Student: Which surface does the binder cover on this GntR family transcriptional regulator from Leifsonia?

Tutor: A mostly helical patch near the N-terminus, with some neighbouring loops. Every structure and outcome here is computed, with no experiment behind it.

Student: The target sequence is MLLRDIVRDQLRDAILDGTFAPGELLRDAELAEWLEISRTPLREAINDLARIGLIETSPNRYTRVATRKTSRIVPAMRTLAVLHGGAVLMAVPHLSAETSEELQRSCTHLAAAFRAGDAARVRDTFMPFFSAFADHTSNDVYRHLALDDLDGLYFQVPIEELVRALDASSARSLARAADELVDAIARADASAARDAAEAMHTRMVPAL

The starting minibinder, 67 residues long, is LEEEIEELKRAFARAEERGSGDTAELRRIEDEFFRLLRRAKVVDPDVYYRAGRLFYRFFRFWRRLRR

Computed backbone of the complex, before any changes:
Amino acid sequence: MLLRDIVRDQLRDAILDGTFAPGELLRDAELAEWLEISRTPLREAINDLARIGLIETSPNRYTRVATRKTSRIVPAMRTLAVLHGGAVLMAVPHLSAETSEELQRSCTHLAAAFRAGDAARVRDTFMPFFSAFADHTSNDVYRHLALDDLDGLYFQVPIEELVRALDASSARSLARAADELVDAIARADASAARDAAEAMHTRMVPAL
Amino acid sequence: LEEEIEELKRAFARAEERGSGDTAELRRIEDEFFRLLRRAKVVDPDVYYRAGRLFYRFFRFWRRLRR
Repeated sequence: MLLRDIVRDQLRDAILDGTFAPGELLRDAELAEWLEISRTPLREAINDLARIGLIETSPNRYTRVATRKTSRIVPAMRTLAVLHGGAVLMAVPHLSAETSEELQRSCTHLAAAFRAGDAARVRDTFMPFFSAFADHTSNDVYRHLALDDLDGLYFQVPIEELVRALDASSARSLARAADELVDAIARADASAARDAAEAMHTRMVPAL
Repeated sequence: LEEEIEELKRAFARAEERGSGDTAELRRIEDEFFRLLRRAKVVDPDVYYRAGRLFYRFFRFWRRLRR
């Protein structure tokens, strides 16, 4: 395993969990010192994260955590809908009974969180839930092309704010989509699962 | 190496609980992190990943105390 890959994963996860804030300056010398590494593997990790949209660089000016853009929220969520829907479609027919039951439980909890308007719980569970499907697809071409880019898309989507803004009708509609996904997983109905998964994303944002 | 991470977690948690931290204690925690990171970088990639994640939190905590 390359040191660059470990450092990239460290930085990625620190950005995604908010340890480094959107727009925060990242100083190469400090990071290299903190991680006890040379600048070469650090620079490689930073370049990887810039490619997927988590870091912004400007030569001789700055390296920083990407800023969020309001205009990107709906496009990012709709792209996540397609990518997560595809992962669900591919993974559902191949889930072990144990994994299937775990995902049904997780989705049942997510349905309850939507129904209750529990924005913090949705924020904490929504992306990990769908990422599990991406991890369980047998399609390594999908994983190679999509997994890192999912993180960049998720970074642009403020799940907690979106859930707080839902009216009761929309919250119930999302909970119903989650209940439909639970049932589709239980039946191994890949097309129904994909459709429910997509609805769980698209119903959080306005129609265009 | 697992025991060293857990010891560092506990030491950091105590420093967070006190709010301001003893400067000498914070320097000791920092030194222990550097030693763990240097060793784990060679021996154990999983420990290196986890220690680095914890160190990011510790260093940001300490930076707030200094300015």

What happens with p.Gly52Tyr, in the binder's third helix?

Tutor: The start has no reliable placement on the target, so Gly52 has no known partners. The variant ranks worse. It finds no reliable placement either, so contacts cannot explain the drop.

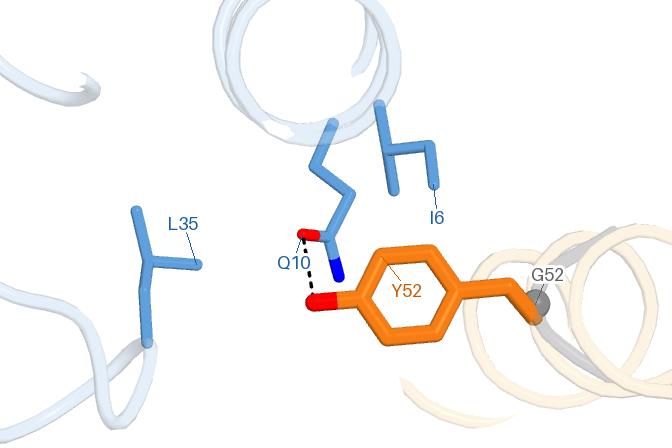
The p.Gly52Tyr change near target Ile6, Gln10 and Leu35, with the old binder laid onto the new pose, the old side chain gray, the new one orange and target residues blue. The close-ups each come from a single predicted structure, whose polar contacts are dashed; only those that persist from model to model count as bonds in the text.

Student: What about p.Phe59Met, further along that helix?

Tutor: Phe59 likewise has no defined contacts. Predicted binding is improved, and this becomes the running best. The binder now settles into place with Met59 against target Trp34, perhaps because a flexible hydrophobic chain fits that ring more easily than phenylalanine does.

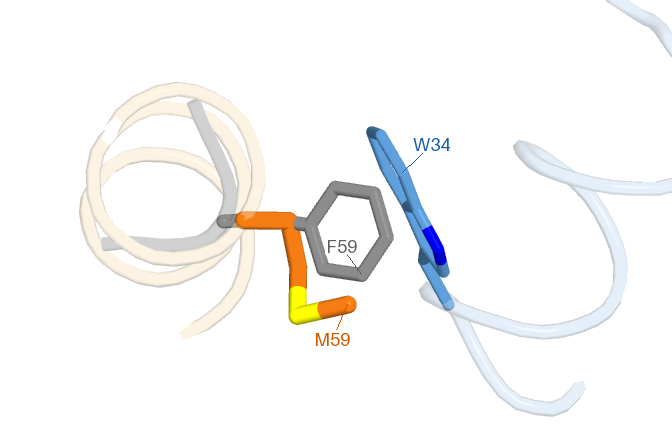
The p.Phe59Met change beside target Trp34.

Student: And p.Tyr49Phe + p.Tyr56Met?

Tutor: Tyr49 lies against target Asp9 and Gln10 and hydrogen-bonds to Asp13. Tyr56 covers Gln10, Leu11, Ala14, Phe20, Leu31, Trp34 and Leu35. Predicted binding is far weaker, and the placement becomes uncertain. Phenylalanine lacks the hydroxyl that could serve Asp13, though either change may be responsible.

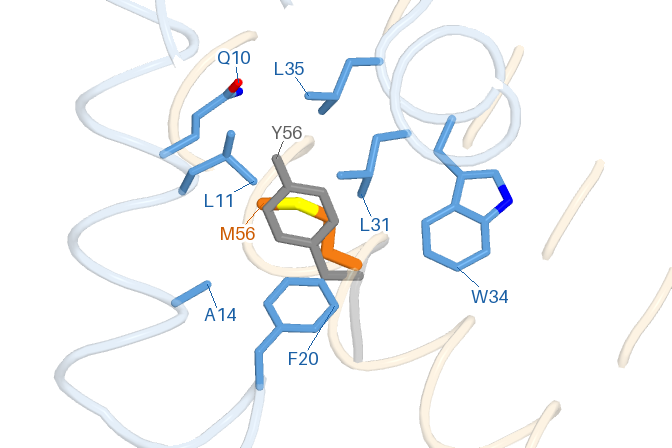
The p.Tyr56Met change among target Gln10, Leu11, Ala14, Phe20, Leu31, Trp34 and Leu35.

Student: How does p.Phe55Asp + p.Arg60Ala fare?

Tutor: Phe55 rests on target Trp34. Arg60 touches Thr19 and Phe20, hydrogen-bonds to the Thr19 backbone and forms a salt bridge with Glu24. The variant ranks far worse, with no dependable binding mode. Aspartate probably suits this acidic surface poorly, and alanine cannot replace arginine's polar links.

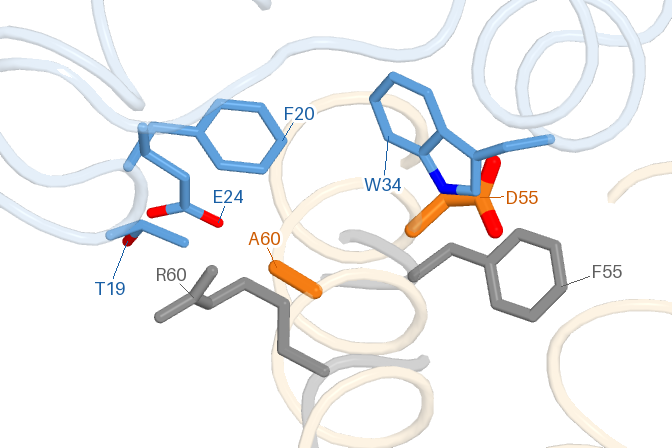
The p.Phe55Asp + p.Arg60Ala changes with target Thr19, Phe20, Glu24 and Trp34.

Student: What does p.Met59Trp + p.Arg60Leu do?

Tutor: It replaces the methionine on target Trp34 and the arginine reaching Thr19, Phe20 and Glu24. Predicted affinity is much lower, and the binder has no clear position. Tryptophan may be too bulky, or leucine's lack of polar groups may be the cost.

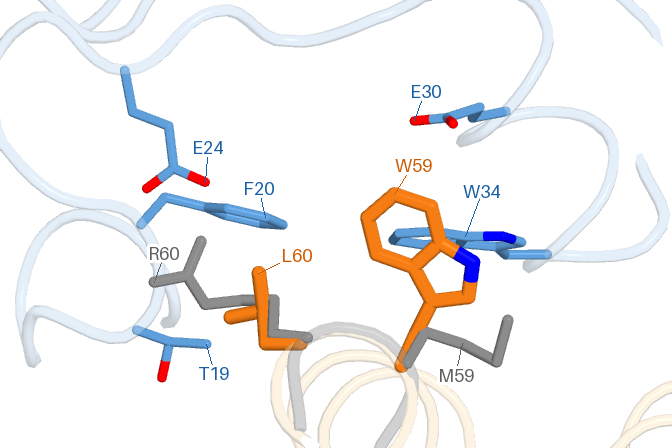
The p.Met59Trp + p.Arg60Leu variant laid onto the earlier pose, near target Thr19, Phe20, Glu24, Glu30 and Trp34.

Student: And p.Gly52Tyr + p.Arg53Tyr?

Tutor: Gly52 just grazes target Gln10 and Leu35, while Arg53 lies along Gln10 and forms salt bridges with Asp13 and Asp17. Predicted binding is sharply reduced, leaving the arrangement unresolved. Tyr52 also hurt alone, so there may be little room there; the lost charge could add to that.

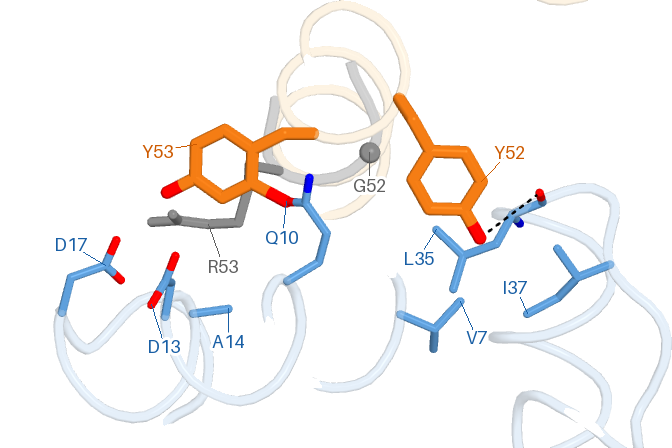
The p.Gly52Tyr + p.Arg53Tyr changes with target Val7, Gln10, Asp13, Ala14, Asp17, Leu35 and Ile37.

Student: What about p.Tyr49Thr + p.Tyr56Ile?

Tutor: Tyr49 bonds to target Asp13, and Tyr56 spans the hydrophobic patch around Phe20, Trp34 and Leu35. This ranks far worse, without a trustworthy placement. Threonine may be too short to reach Asp13, and both new residues branch close to the backbone, which helices tend to disfavor.

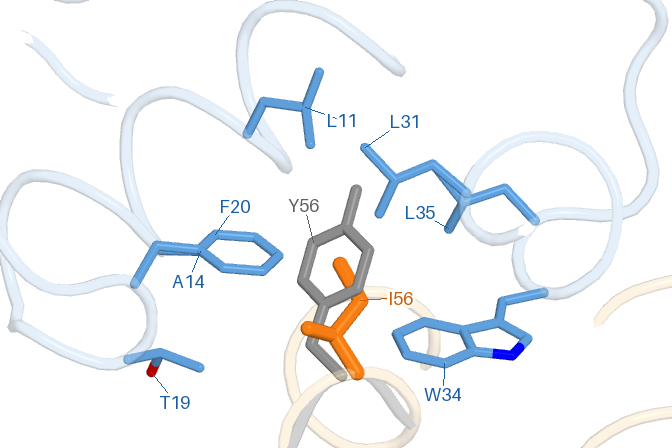
The p.Tyr56Ile change among target Leu11, Ala14, Thr19, Phe20, Leu31, Trp34 and Leu35.

Student: How about p.Phe34Lys + p.Arg60Lys?

Tutor: The binder's Phe34, in its second helix, touches target Trp34 and Glu36; Arg60 links to Thr19 and Glu24. Predicted affinity is higher, and both changes carry forward. Lys34 stays against Glu36 and forms a salt bridge with Glu33, while Lys60 keeps arginine's polar links. Added positive charge plausibly suits this acidic edge, though neither change is isolated.

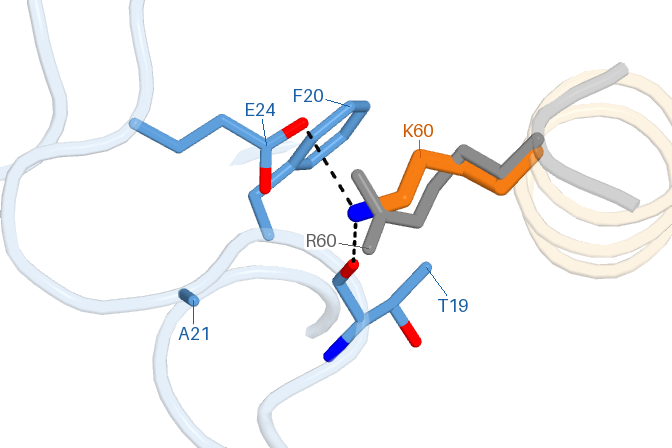
The p.Arg60Lys change near target Thr19, Phe20, Ala21 and Glu24.

Student: What happens with p.Tyr48Leu + p.Lys60Val?

Tutor: Tyr48 sits against target Leu3 and Ile6 and hydrogen-bonds to the Leu35 backbone; Lys60 engages Thr19, Phe20 and Glu24. Predicted binding is weaker. Leu48 loses Leu3 and Leu35, and Val60 retains only Phe20. Both side chains seem too short, and valine cannot make the polar links.

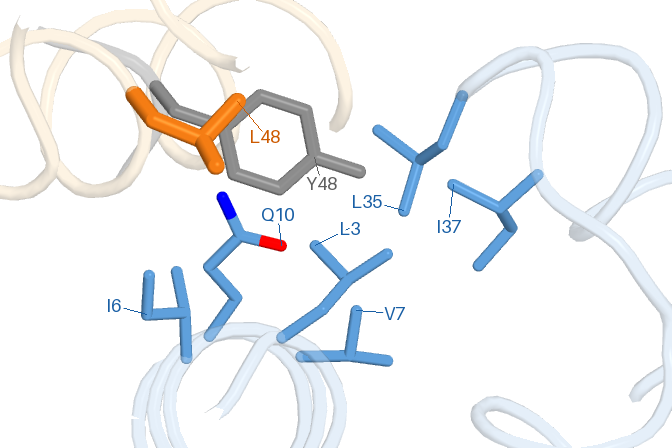
The p.Tyr48Leu change with target Leu3, Ile6, Val7, Gln10, Leu35 and Ile37.

Student: And p.Arg38Lys + p.Met59His?

Tutor: Arg38 forms a salt bridge with target Glu36, and Met59 leans on Trp34. The variant ranks far worse and has no settled position. Since lysine preserves the charge, I suspect the rigid, polar histidine, but the pair cannot prove it.

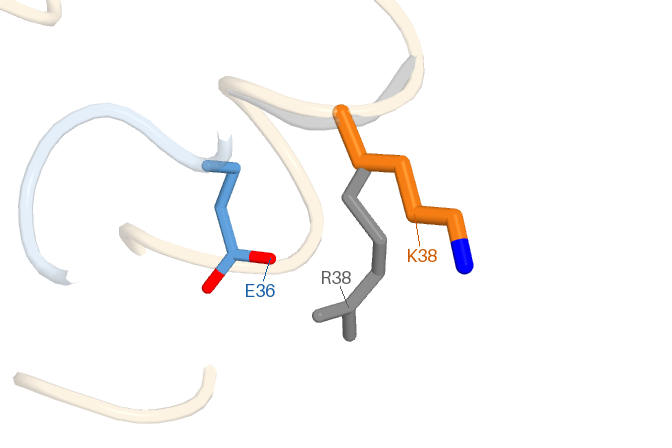
The p.Arg38Lys change near target Glu36, with the variant laid onto the earlier pose.

Student: What does p.Tyr48Phe + p.Phe55Arg do?

Tutor: Tyr48 meets target Leu3, Ile6 and the Leu35 backbone; Phe55 meets Trp34. Predicted binding is stronger, giving a new running best. Phe48 gives up the Leu35 bond but adds contact with Gln10 and Ile37. Arg55 still lies on Trp34 and now hydrogen-bonds to its backbone. Elsewhere, binder Leu37 reaches Leu35 and Glu36, while Lys34 loses its Glu33 bridge. Closer packing or the new bond could explain the gain.

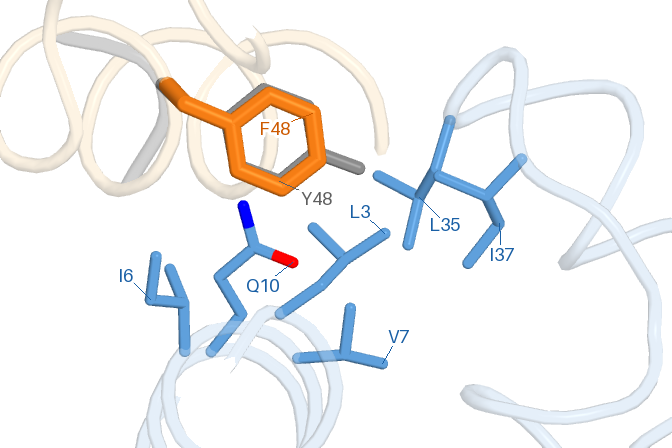
The p.Tyr48Phe change with target Leu3, Ile6, Val7, Gln10, Leu35 and Ile37.

Student: What about p.Lys34Glu alone?

Tutor: Lys34 now touches just target Glu36. Predicted affinity is far lower, and no convincing complex emerges. The likely cause is repulsion from target Glu33 and Glu36, so charge seems to matter even without a salt bridge.

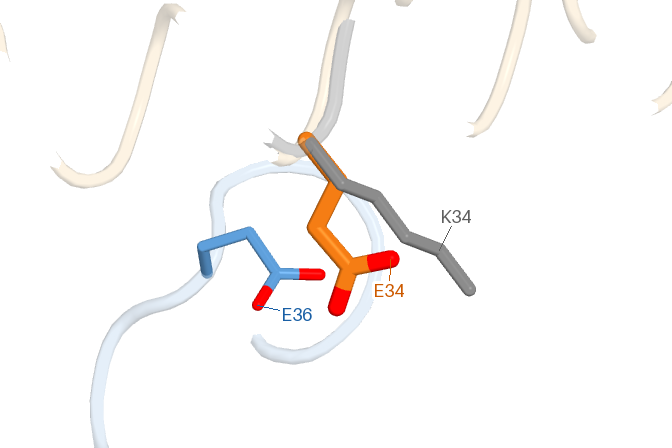
The p.Lys34Glu change near target Glu36, with the variant laid onto the earlier pose.

Student: How does p.Glu16Arg + p.Met59Gln fare?

Tutor: Glu16, in the binder's first helix, has no lasting target contact, whereas Met59 rests on Trp34. Predicted binding is greatly reduced, and the placement is unclear. Glutamine resembles methionine in size but is polar, suggesting that Trp34 prefers a hydrophobic neighbour, although Arg16 could act indirectly.

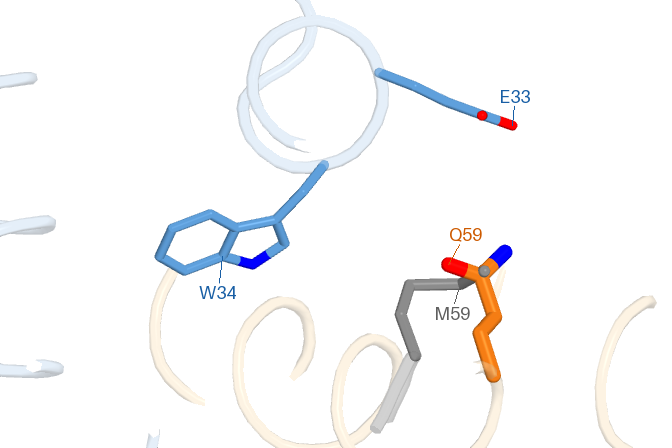
The p.Met59Gln change beside target Glu33 and Trp34.

Student: And p.Lys41Gln + p.Tyr56Leu?

Tutor: Lys41 touches target Leu3 and hydrogen-bonds to the Glu36 backbone; Tyr56 spreads across the hydrophobic patch. This ranks better and becomes the running best. Gln41 keeps lysine's contacts, while Leu56 touches only Phe20, Trp34 and Leu35. Tyr49 gains Ile6 and Lys60 gains Phe20 and Trp34, though Phe48 loses Ile37. Leucine may let the helix seat differently, but the credit cannot be divided. The earlier setbacks with methionine and isoleucine here may owe much to losing Tyr49.

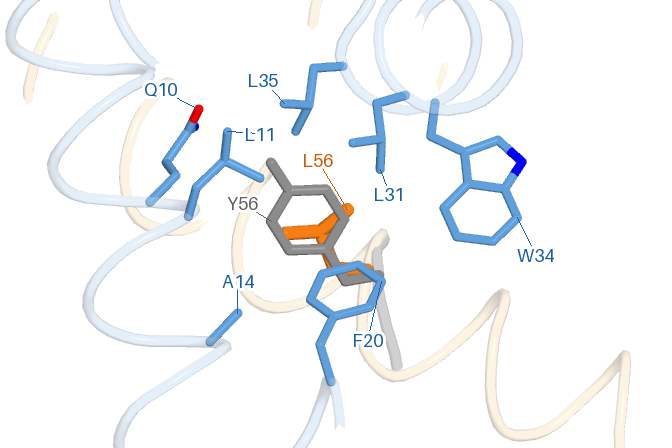
The p.Tyr56Leu change among target Gln10, Leu11, Ala14, Phe20, Leu31, Trp34 and Leu35.

Student: What happens with p.Arg53Trp?

Tutor: Arg53 touches target Gln10 and pairs with Asp13 and Asp17. Predicted binding is essentially unchanged, so arginine stays. Trp53 lies across Asp13, Ala14 and Asp17 and hydrogen-bonds to Asp17, apparently making up for the lost salt bridges.

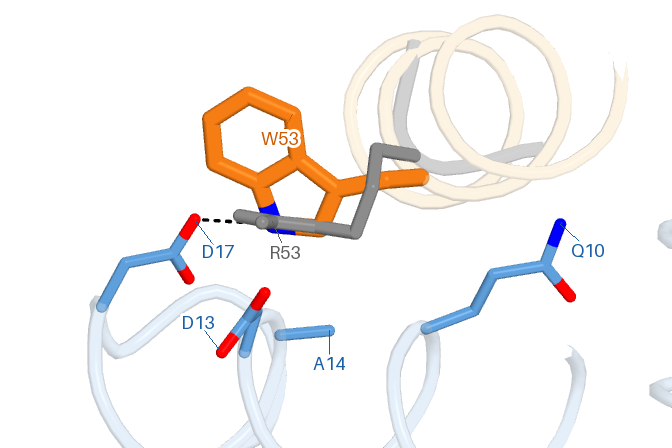
The p.Arg53Trp change with target Gln10, Asp13, Ala14 and Asp17.

Student: How about p.Arg38His + p.Lys60Gln?

Tutor: Arg38 pairs with target Glu36; Lys60 bonds to Thr19 and Glu24 and touches Phe20 and Trp34. The variant ranks about the same and is not kept. His38 only brushes Glu36, but Gln60 hydrogen-bonds to both the Thr19 backbone and Glu24, and binder Arg63 gains a Glu24 salt bridge. Position 60 may need reach and a hydrogen-bond donor more than charge.

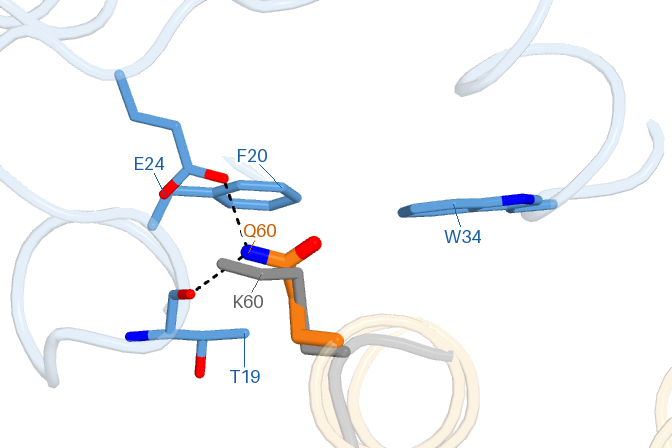
The p.Lys60Gln change near target Thr19, Phe20, Glu24 and Trp34.

Student: And p.Tyr49Trp + p.Arg57Met?

Tutor: Tyr49 covers target Ile6, Asp9 and Gln10 and bonds to Asp13; Arg57 only skims Asp17 and Thr19. Predicted binding is much weaker. Trp49 keeps the packing but loses the Asp13 bond, and Met57 just grazes Thr19. That bond probably matters, though removing positive charge near Asp17 could too.

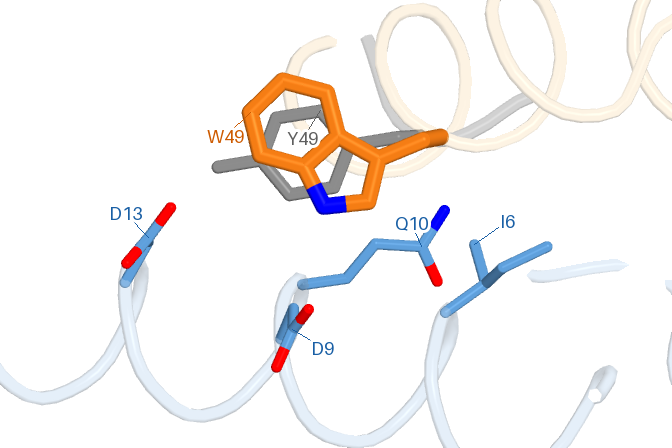
The p.Tyr49Trp change with target Ile6, Asp9, Gln10 and Asp13.

Student: What does p.Leu37Val + p.Arg55Tyr do?

Tutor: Leu37 rests against target Leu35 and Glu36. Arg55 lies on Trp34, bonds to its backbone and by now forms a salt bridge with Glu36. Predicted affinity is much lower. Val37 keeps the same neighbours, but Tyr55 retains only the packing against Trp34. The lost polar links are the likelier cause, though valine may also unsettle its helix.

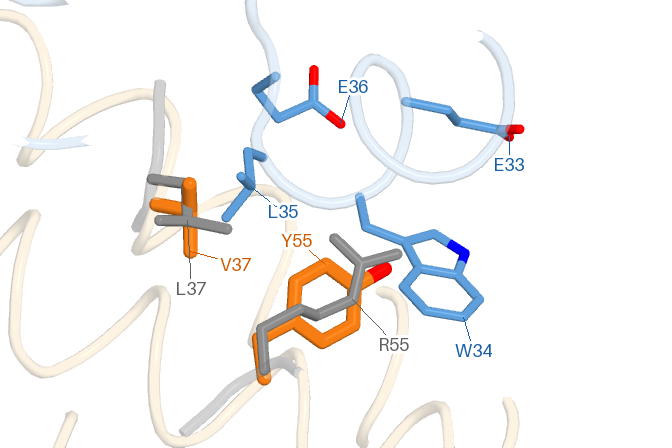
The p.Leu37Val + p.Arg55Tyr changes with target Glu33, Trp34, Leu35 and Glu36.

Student: Which design is best overall?

Tutor: The one carrying p.Phe34Lys + p.Lys41Gln + p.Tyr48Phe + p.Phe55Arg + p.Tyr56Leu + p.Phe59Met + p.Arg60Lys. It ranks far better than the start, with a confidently predicted interface.

Its sequence is LEEEIEELKRAFARAEERGSGDTAELRRIEDEFKRLLRRAQVVDPDVFYRAGRLRLRFMKFWRRLRR

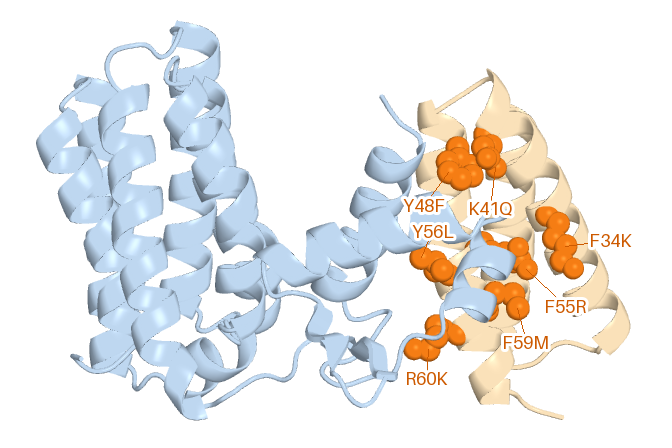
The whole final complex, with the target pale blue, the binder pale orange and side chains that differ from the start as orange spheres.

Student: So what does this target want from a binder?

Tutor: The predictions favor a hydrophobic centre with a basic or polar rim, carried by the binder's third helix with support from its second. Leu56 and Met59 meet target Trp34, with Leu56 also reaching Phe20 and Leu35. An aromatic ring at binder position 48 covers Leu3 and Ile6, and Tyr49 bonds to Asp13.

Around these, they favor Lys34, Arg38 and Arg55 near target Glu36, arginine or tryptophan at 53 facing Asp17, and a long hydrogen-bond donor at 60 for Thr19 and Glu24.

They disfavor acidic residues at binder positions 34 and 55, tyrosine in place of Gly52, aromatic or polar replacements for Met59, nonpolar residues at 60 and the loss of Tyr49. Most of these changes come in pairs, so the firmest lessons in the predictions are to keep methionine at 59, tyrosine away from 52 and negative charge away from 34.